Researcher: The target is a bacterial CENP-V/GFA domain-containing protein.

Target sequence: MHHTYRGACHCGRVTFELQAKLDYVMDCNCSVCRRGGALWHGTADQYLRILSGEEDLVLYQFHTRTAKHYFCKHCGIRPFSRPRLDPGKWVVNVRCIDEVDLAALPVRKFDGANWEIAAKALYAQRA

Starting minibinder: GLSPATRIALYAAKLSVYEELMRRALESARAELRAERGGGEPDEDEVERLANERVEAIWRRVQPIFERLLAQ

Predicted structure:
């Protein structure tokens, strides 16, 4: 069951719409994610729409530059990013969606600090 | 349906293709920008923006191929 969620960075300049079934979130412990504190929901490209503030996003990349780490240039919040796990997909920071009761959602760990092993485990799962 | 081993191999191939496209695009963008600026080191943010633009244009055509393979 997909629901339409509205989210924003803290200053409100970057806003987005997400169509999703939010039944859990992912907590990644990789070096970038552990510093950022986002709780991620992965989705196909068509289910995220940037409503405003695309010009206020800053892109951070490192190493292979496969992942695209976006943040709002004004308030520093990371509303969504392109994951290395599956290029062309989105991960959306559910902390940016005010209507979501985060305490009610199961949190699944992704061991991004051991990315190769963790990614293989996810890749093996059926679609 | 695909076996877990086949799914892993296809996702690994997908990632490898994307990363090689990025590596080549970064090299090409850096060389082009250096030439435009008389041999000085270009701004890395500009290099990344140009490389990402080029790779994303290619990826729009490549990603559906992998999606079809993974949907088997």
């Amino acid at each position: 069951m997909h629901h339409t969620y509205r989210g924003a960075c803290h200053c409100g300049r970057v806003t987005f719409e997400l169509q999703a079934k939010l039944d859990y979130v992912m907590d990644c412990n990789c070096s970038v994610c552990r510093r950022g504190g986002a709780l991620w929901h992965g989705t196909a490209d068509q289910y995220l729409r940037i409503l405003s503030g695309e010009e206020d996003l800053v892109l951070y990349q490192f190493h292979t530059r496969t992942a695209k780490h976006y943040f709002c240039k004004h308030c520093g919040i990371r509303p969504f990013s392109r994951p290395r796990l599956d290029p062309g997909k989105w991960v959306v920071n559910v902390r940016c969606i005010d209507e979501v009761d985060l305490a009610a959602l199961p949190v699944r760990k992704f061991d991004g600090a051991n990315w190769e092993i963790a990614a293989k485990a996810l890749y093996a799962q059926r679609a | 349906g695909l076996s877990p081993a086949t799914r892993i191999a296809l996702y690994a191939a997908k990632l490898s293709v994307y990363e090689e496209l990025m590596r080549r695009a970064l090299e090409s963008a850096r060389a082009e920008l250096r030439a435009e600026r008389g041999g000085g080191e270009p701004d890395e943010d500009e290099v990344e923006r140009l490389a990402n633009e080029r790779v994303e244009a290619i990826w729009r055509r490549v990603q559906p191929i992998f999606e079809r393979l993974l949907a088997q």

All structures here are computed, and every statement about binding is a prediction from a modelled interface, not a measurement.

What does L26->Y/I65->V do to the binder?

Modeller: Computed binding goes down sharply. Binder L26 originally rests against target R65, while I65 has no lasting contact. The variant cannot be placed reliably on the target, so the cause is unclear.

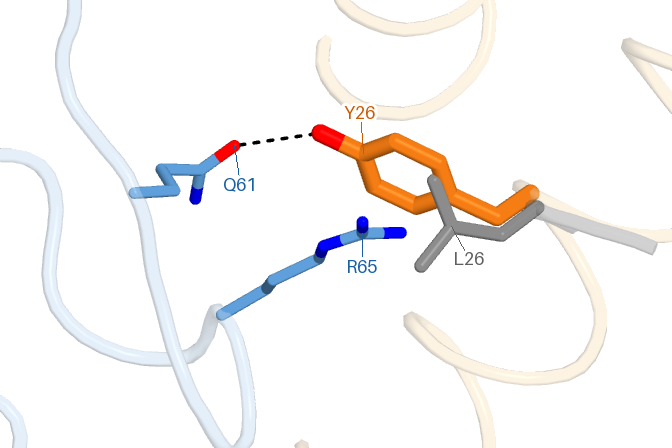
L26->Y near target Q61 and R65, with the old side chain gray, the new one orange and target residues blue. Only one of the repeated predictions is pictured each time, with dashes for its possible hydrogen bonds; the text goes by what most predictions agree on, which may be fewer bonds.

Researcher: What about I8->W/E67->F?

Modeller: Predicted binding is greatly reduced, with no dependable bound structure. Replacing E67 removes a negative charge near target D86, but tryptophan may be too bulky where I8 meets target Y123 and A124.

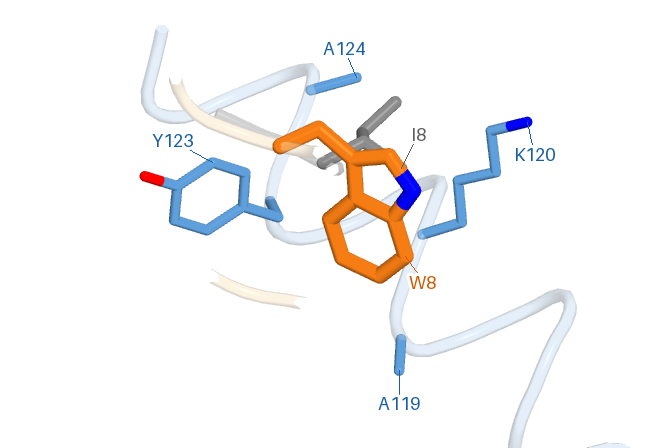
I8->W beside target A119, K120, Y123 and A124.

Researcher: And L15->I/Y18->H?

Modeller: This is expected to reduce affinity greatly. L15 lies against target R84 and W115, and Y18 against target T66 and P87. Different branching and a smaller ring may spoil that fit, though the new arrangement is uncertain.

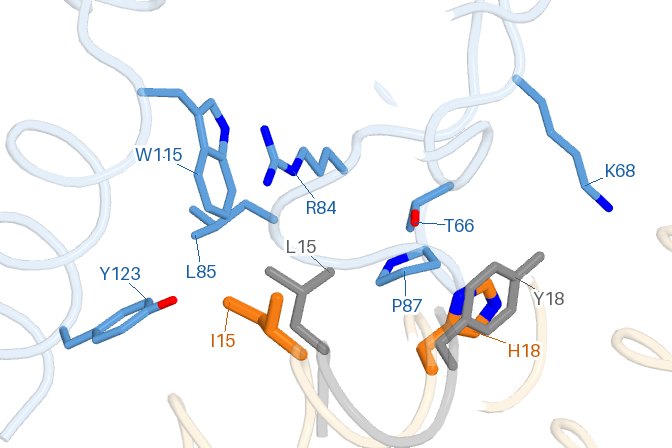
L15->I/Y18->H among target residues including T66, R84, P87 and W115.

Researcher: How does Y18->L/Q63->V fare?

Modeller: Computed binding drops steeply, and the binder's placement is unresolved. The variant gives up both the ring against target T66 and P87 and the amide that hydrogen-bonds to the P87 backbone. Either loss could matter.

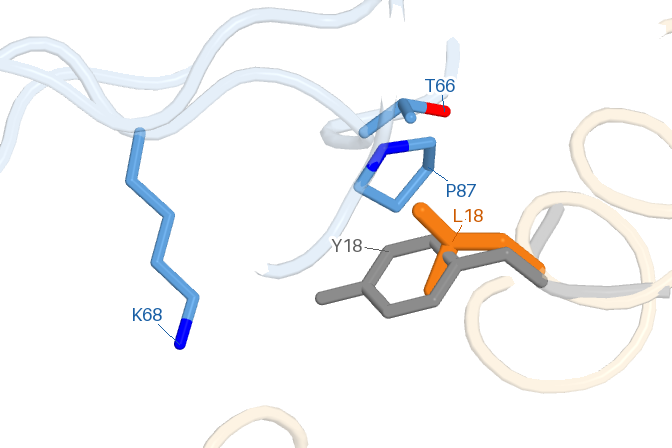
Y18->L laid onto the earlier design's pose, near target T66, K68 and P87.

Researcher: What happens with L26->Y/Q63->R?

Modeller: Predicted binding is reduced. Y26 stays against target R65 and adds a hydrogen bond to target Q61, but binder E48 trades its salt bridge with R65 for contact with target L59. Position 63 also loses its backbone hydrogen bond, and the losses seem to outweigh the gains.

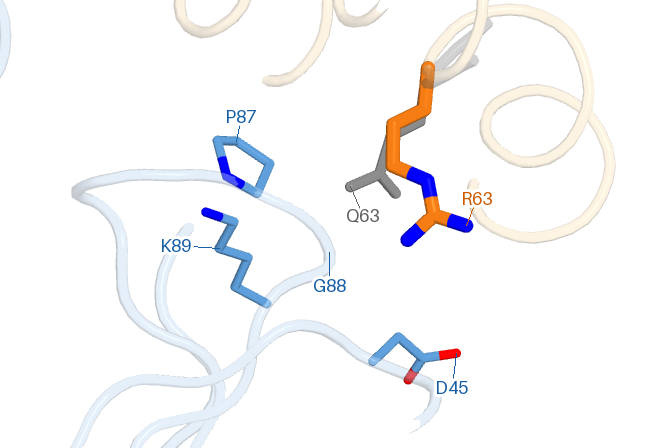
Q63->R near target D45, P87, G88 and K89.

Researcher: And K14->R/E56->D?

Modeller: Computed binding goes up, making this the best design so far. R14 keeps the salt bridge to target D86 and adds a hydrogen bond to the target's L85 backbone, while the shorter D56 still pairs with target K68. Arginine's broader hydrogen-bonding group may offset its closeness to positive target K89 and R126, and some contacts lost by binder P4 and R7. Neither change is isolated, and both carry forward.

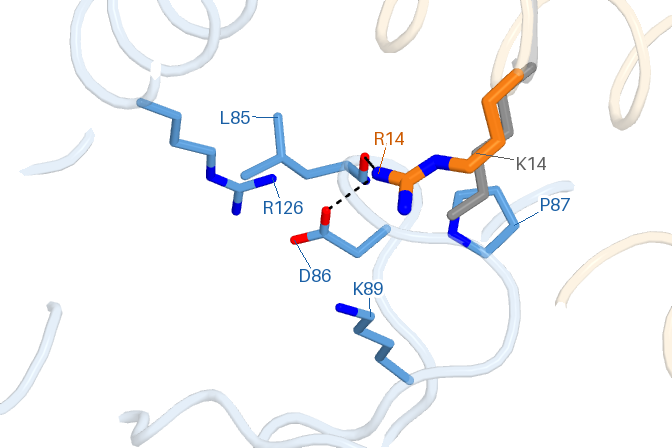
K14->R with target L85, D86, P87, K89 and R126.

Researcher: From there, what does R7->K/A12->E do?

Modeller: It is expected to enhance affinity, and both changes are kept. K7 touches target A127 as arginine did, while E12 lies against target Y123, which alanine hardly reached. That added packing may help, though the credit belongs to the pair.

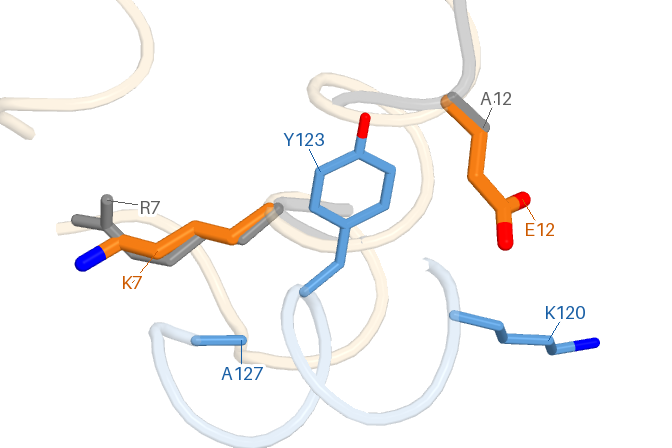
R7->K/A12->E near target K120, Y123 and A127.

Researcher: What about E12->R/L15->F?

Modeller: Computed binding goes down. R12 still meets target Y123, and F15 target R84 and W115. However, binder R14 loses its backbone hydrogen bond, N52 its contact with target K68, and E67 a salt bridge with target K89. The larger side chains may disturb the fit elsewhere.

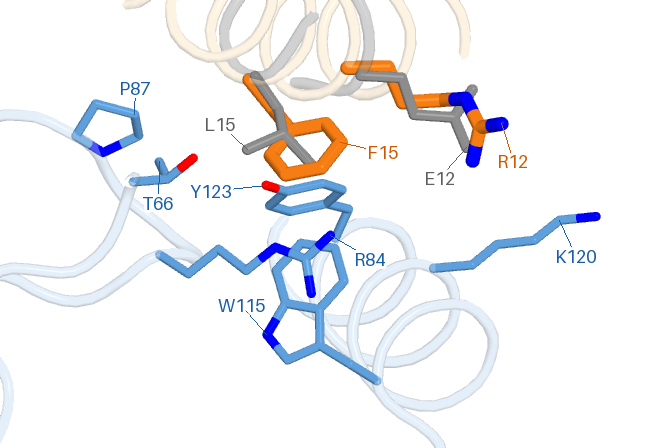
E12->R/L15->F with target residues including R84, W115, K120 and Y123.

Researcher: And E19->R/E44->Q?

Modeller: Predicted binding is greatly reduced. E19 hydrogen-bonds to target T66 and pairs with target R84; arginine loses both interactions and pairs with target E116 instead. Q44 also gives up a salt bridge to target R65. The new pairing appears to be poor compensation.

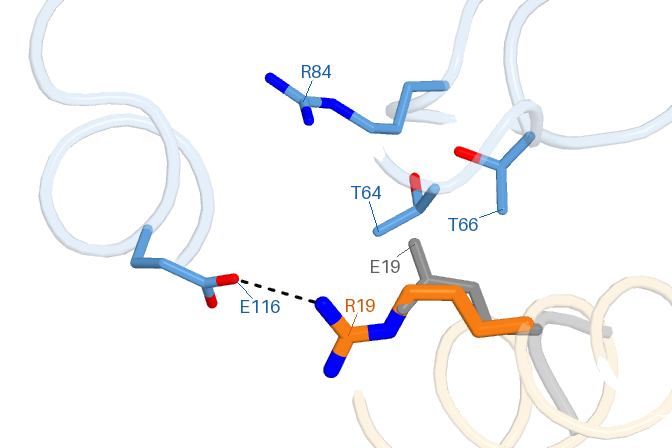
E19->R near target T64, T66, R84 and E116.

Researcher: How does I8->S/Q63->R compare?

Modeller: Predicted binding is essentially unchanged, so neither change is kept. Small S8 only grazes target A124 and A127, and binder R14 and W59 lose hydrogen bonds to the target backbone. A new salt bridge from R63 to target D86 may balance these losses.

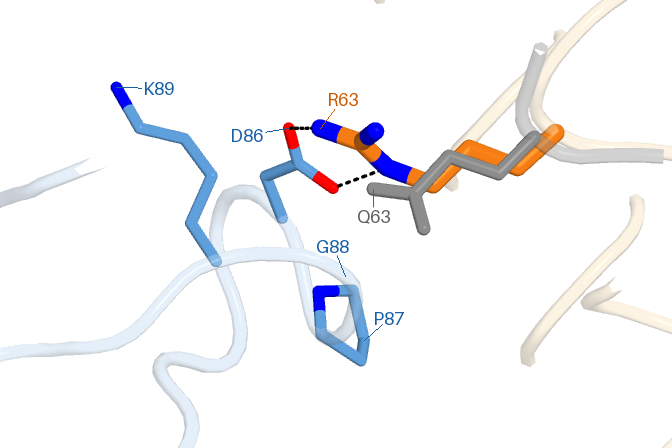
Q63->R beside target D86, P87, G88 and K89.

Researcher: What does V17->T/Q63->G give?

Modeller: Predicted binding is improved, and this becomes the best design so far. Position 17 has no persistent target contact before or after, and glycine gives up glutamine's contacts with target P87 and G88. The contacts do not explain the gain.

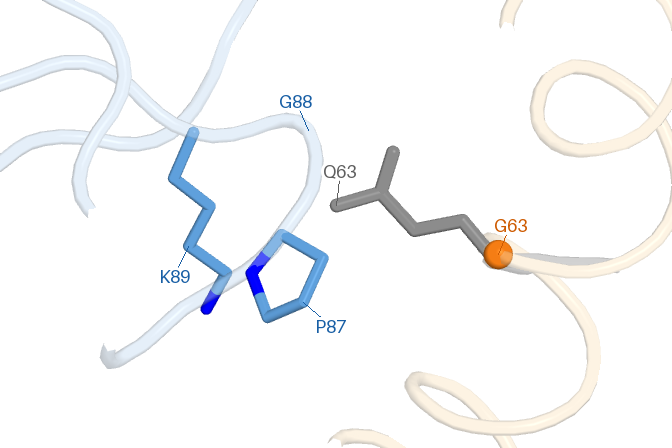
Q63->G near target P87, G88 and K89.

Researcher: And R14->E/E48->D?

Modeller: Computed binding goes down sharply. D48 preserves the salt bridge to target R65, but E14 touches target P87 in place of bonding with L85 and D86. An acid probably suits the neighbourhood of negative D86 poorly. Binder E67 also loses its pairing with target K89.

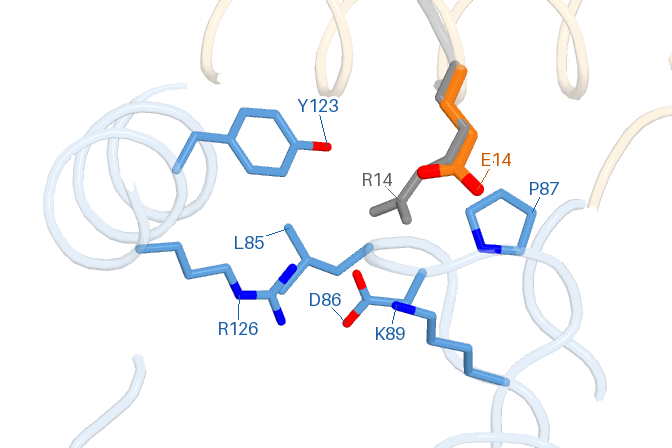
R14->E among target residues including L85, D86 and P87.

Researcher: What about K7->G/E19->A?

Modeller: A large loss of affinity is expected. A19 touches target T64 but cannot reproduce glutamate's polar bonds to T66 and R84, while G7 loses target A127. The binder shifts, and its P4 and I8 lose their packing, although its E12 gains a salt bridge to target K120.

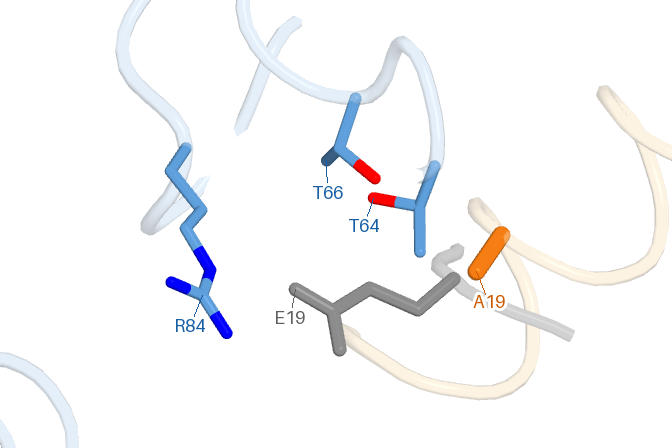
E19->A near target T64, T66 and R84.

Researcher: How does I8->V/Y11->R fare?

Modeller: Predicted binding is much reduced, and no trustworthy complex emerges. I8 normally sits against target A124 and A127, and Y11 against target Y123 and R126. Valine may reach less well, and arginine could repel R126.

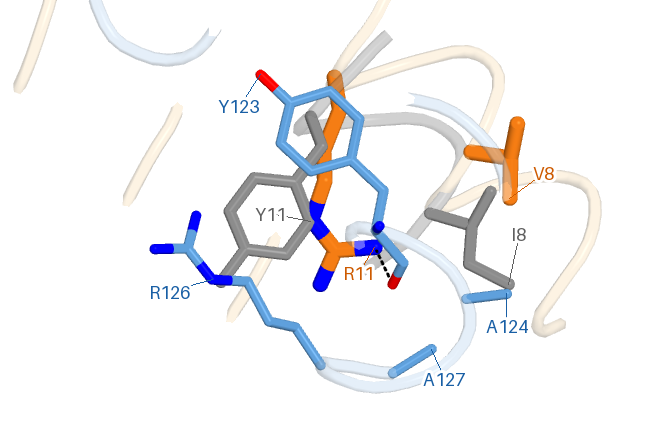
I8->V/Y11->R with target Y123, A124, R126 and A127.

Researcher: And E19->A/E44->I?

Modeller: Computed binding falls a long way. Position 44 only brushes target R65 either way, whereas A19 loses the bonds to target T66 and R84, and binder W59 comes away from target P87. Losing E19 seems the likelier cause.

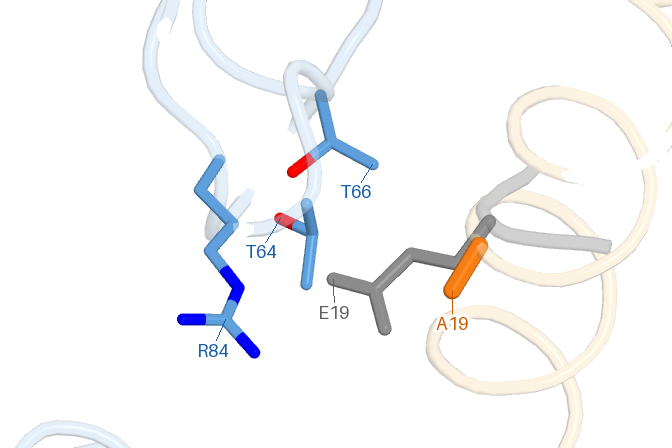
E19->A beside target T64, T66 and R84.

Researcher: What happens with L26->I/N52->D?

Modeller: This is expected to reduce affinity greatly. I26 still contacts target R65, and D52 target K68, but the hydrogen bond to target Q61 disappears. Asparagine can donate a hydrogen bond where aspartate cannot, which may explain part of the drop.

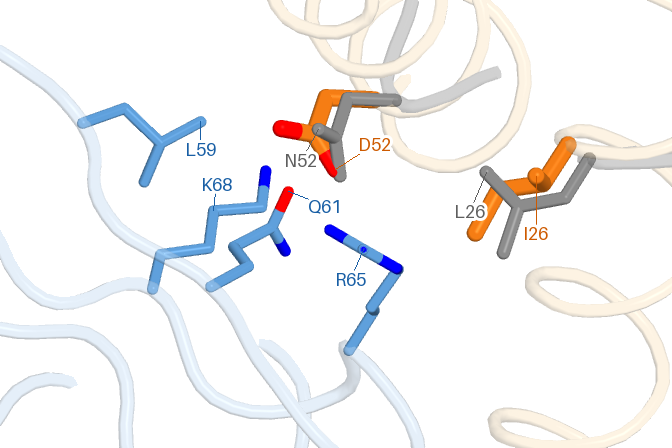
L26->I/N52->D near target L59, Q61, R65 and K68.

Researcher: What about E44->Q/E67->D?

Modeller: Computed binding stays about level, and the variant is not adopted. Position 44 remains at the fringe of target R65, and the shorter acid at 67 retains the salt bridge with target K89.

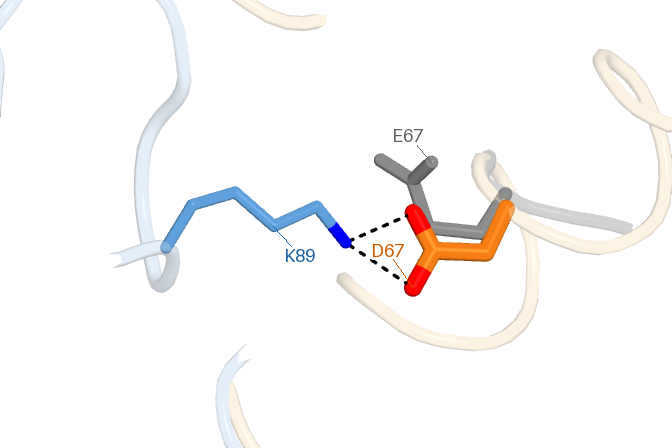
E67->D beside target K89.

Researcher: And E12->P/Y18->D?

Modeller: Predicted binding is greatly reduced, leaving the bound geometry uncertain. Proline may distort the first helix where E12 meets target Y123, and aspartate lacks the ring that covers target T66 and P87.

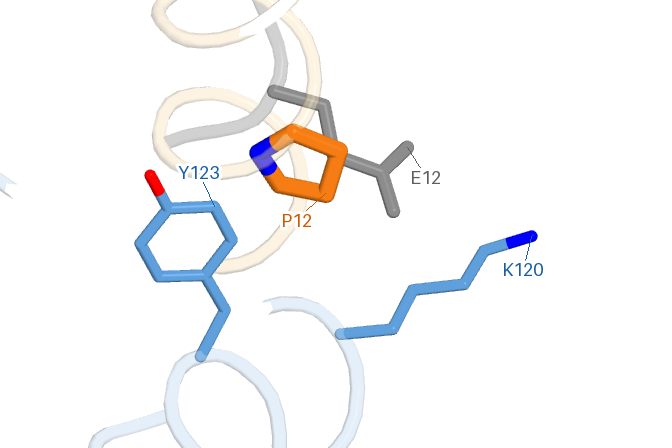
E12->P laid onto the earlier design's pose, near target K120 and Y123.

Researcher: How does R14->H/N52->F do?

Modeller: Computed binding goes down steeply, without a reliable placement. Histidine is shorter than arginine and mostly neutral, so it probably pairs poorly with target D86. Phenylalanine cannot supply N52's hydrogen bond to target Q61.

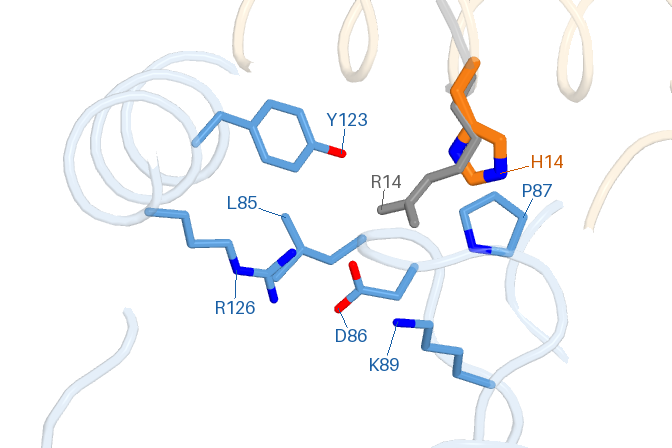
R14->H laid onto the earlier design's pose, among target residues including L85, D86 and P87.

Researcher: Which design is best overall?

Modeller: The one carrying R7->K/A12->E/K14->R/V17->T/E56->D/Q63->G. Its predicted binding is far better than the starting design's, and its interface is modelled with confidence.

Final sequence: GLSPATKIALYEARLSTYEELMRRALESARAELRAERGGGEPDEDEVERLANERVDAIWRRVGPIFERLLAQ

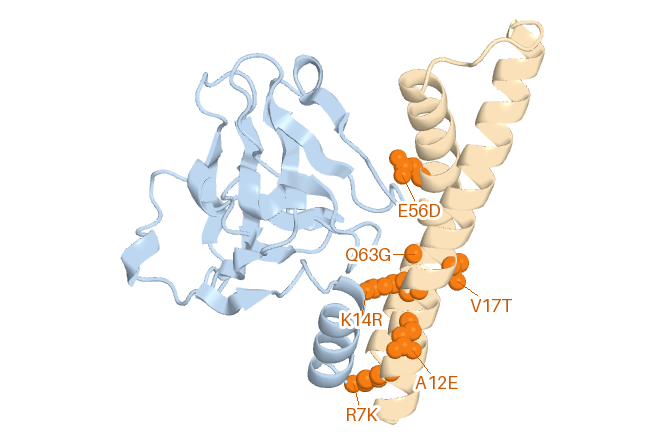
The final complex, with the target pale blue, the binder pale orange and side chains that differ from the start as orange spheres.

Researcher: What does this target want from a binder?

Modeller: On the binder's first helix, the predictions favor arginine at 14 for target D86 and the L85 backbone, and glutamate at 19 for target T66 and R84. Around them, they favor leucine at 15 against target R84 and W115, and tyrosine at 18 over target T66 and P87. Binder K7, I8, Y11 and E12 cover the target's end from Y123 to A127, while binder M22 and L26 lie against target R65.

On the second helix, they favor acids at 48, 56 and 67, facing target R65, K68 and K89 respectively. Binder N52 offers an amide to target Q61, and W59 both packs against target P87 and hydrogen-bonds to its backbone. Position 63 can do without a side chain.

Because the changes come in pairs, single-position lessons remain inferences. Still, the predictions argue against removing or reversing the charges at 14 and 19, replacing the tyrosines or N52, reshaping L15 or L26, or putting tryptophan at 8 or proline at 12.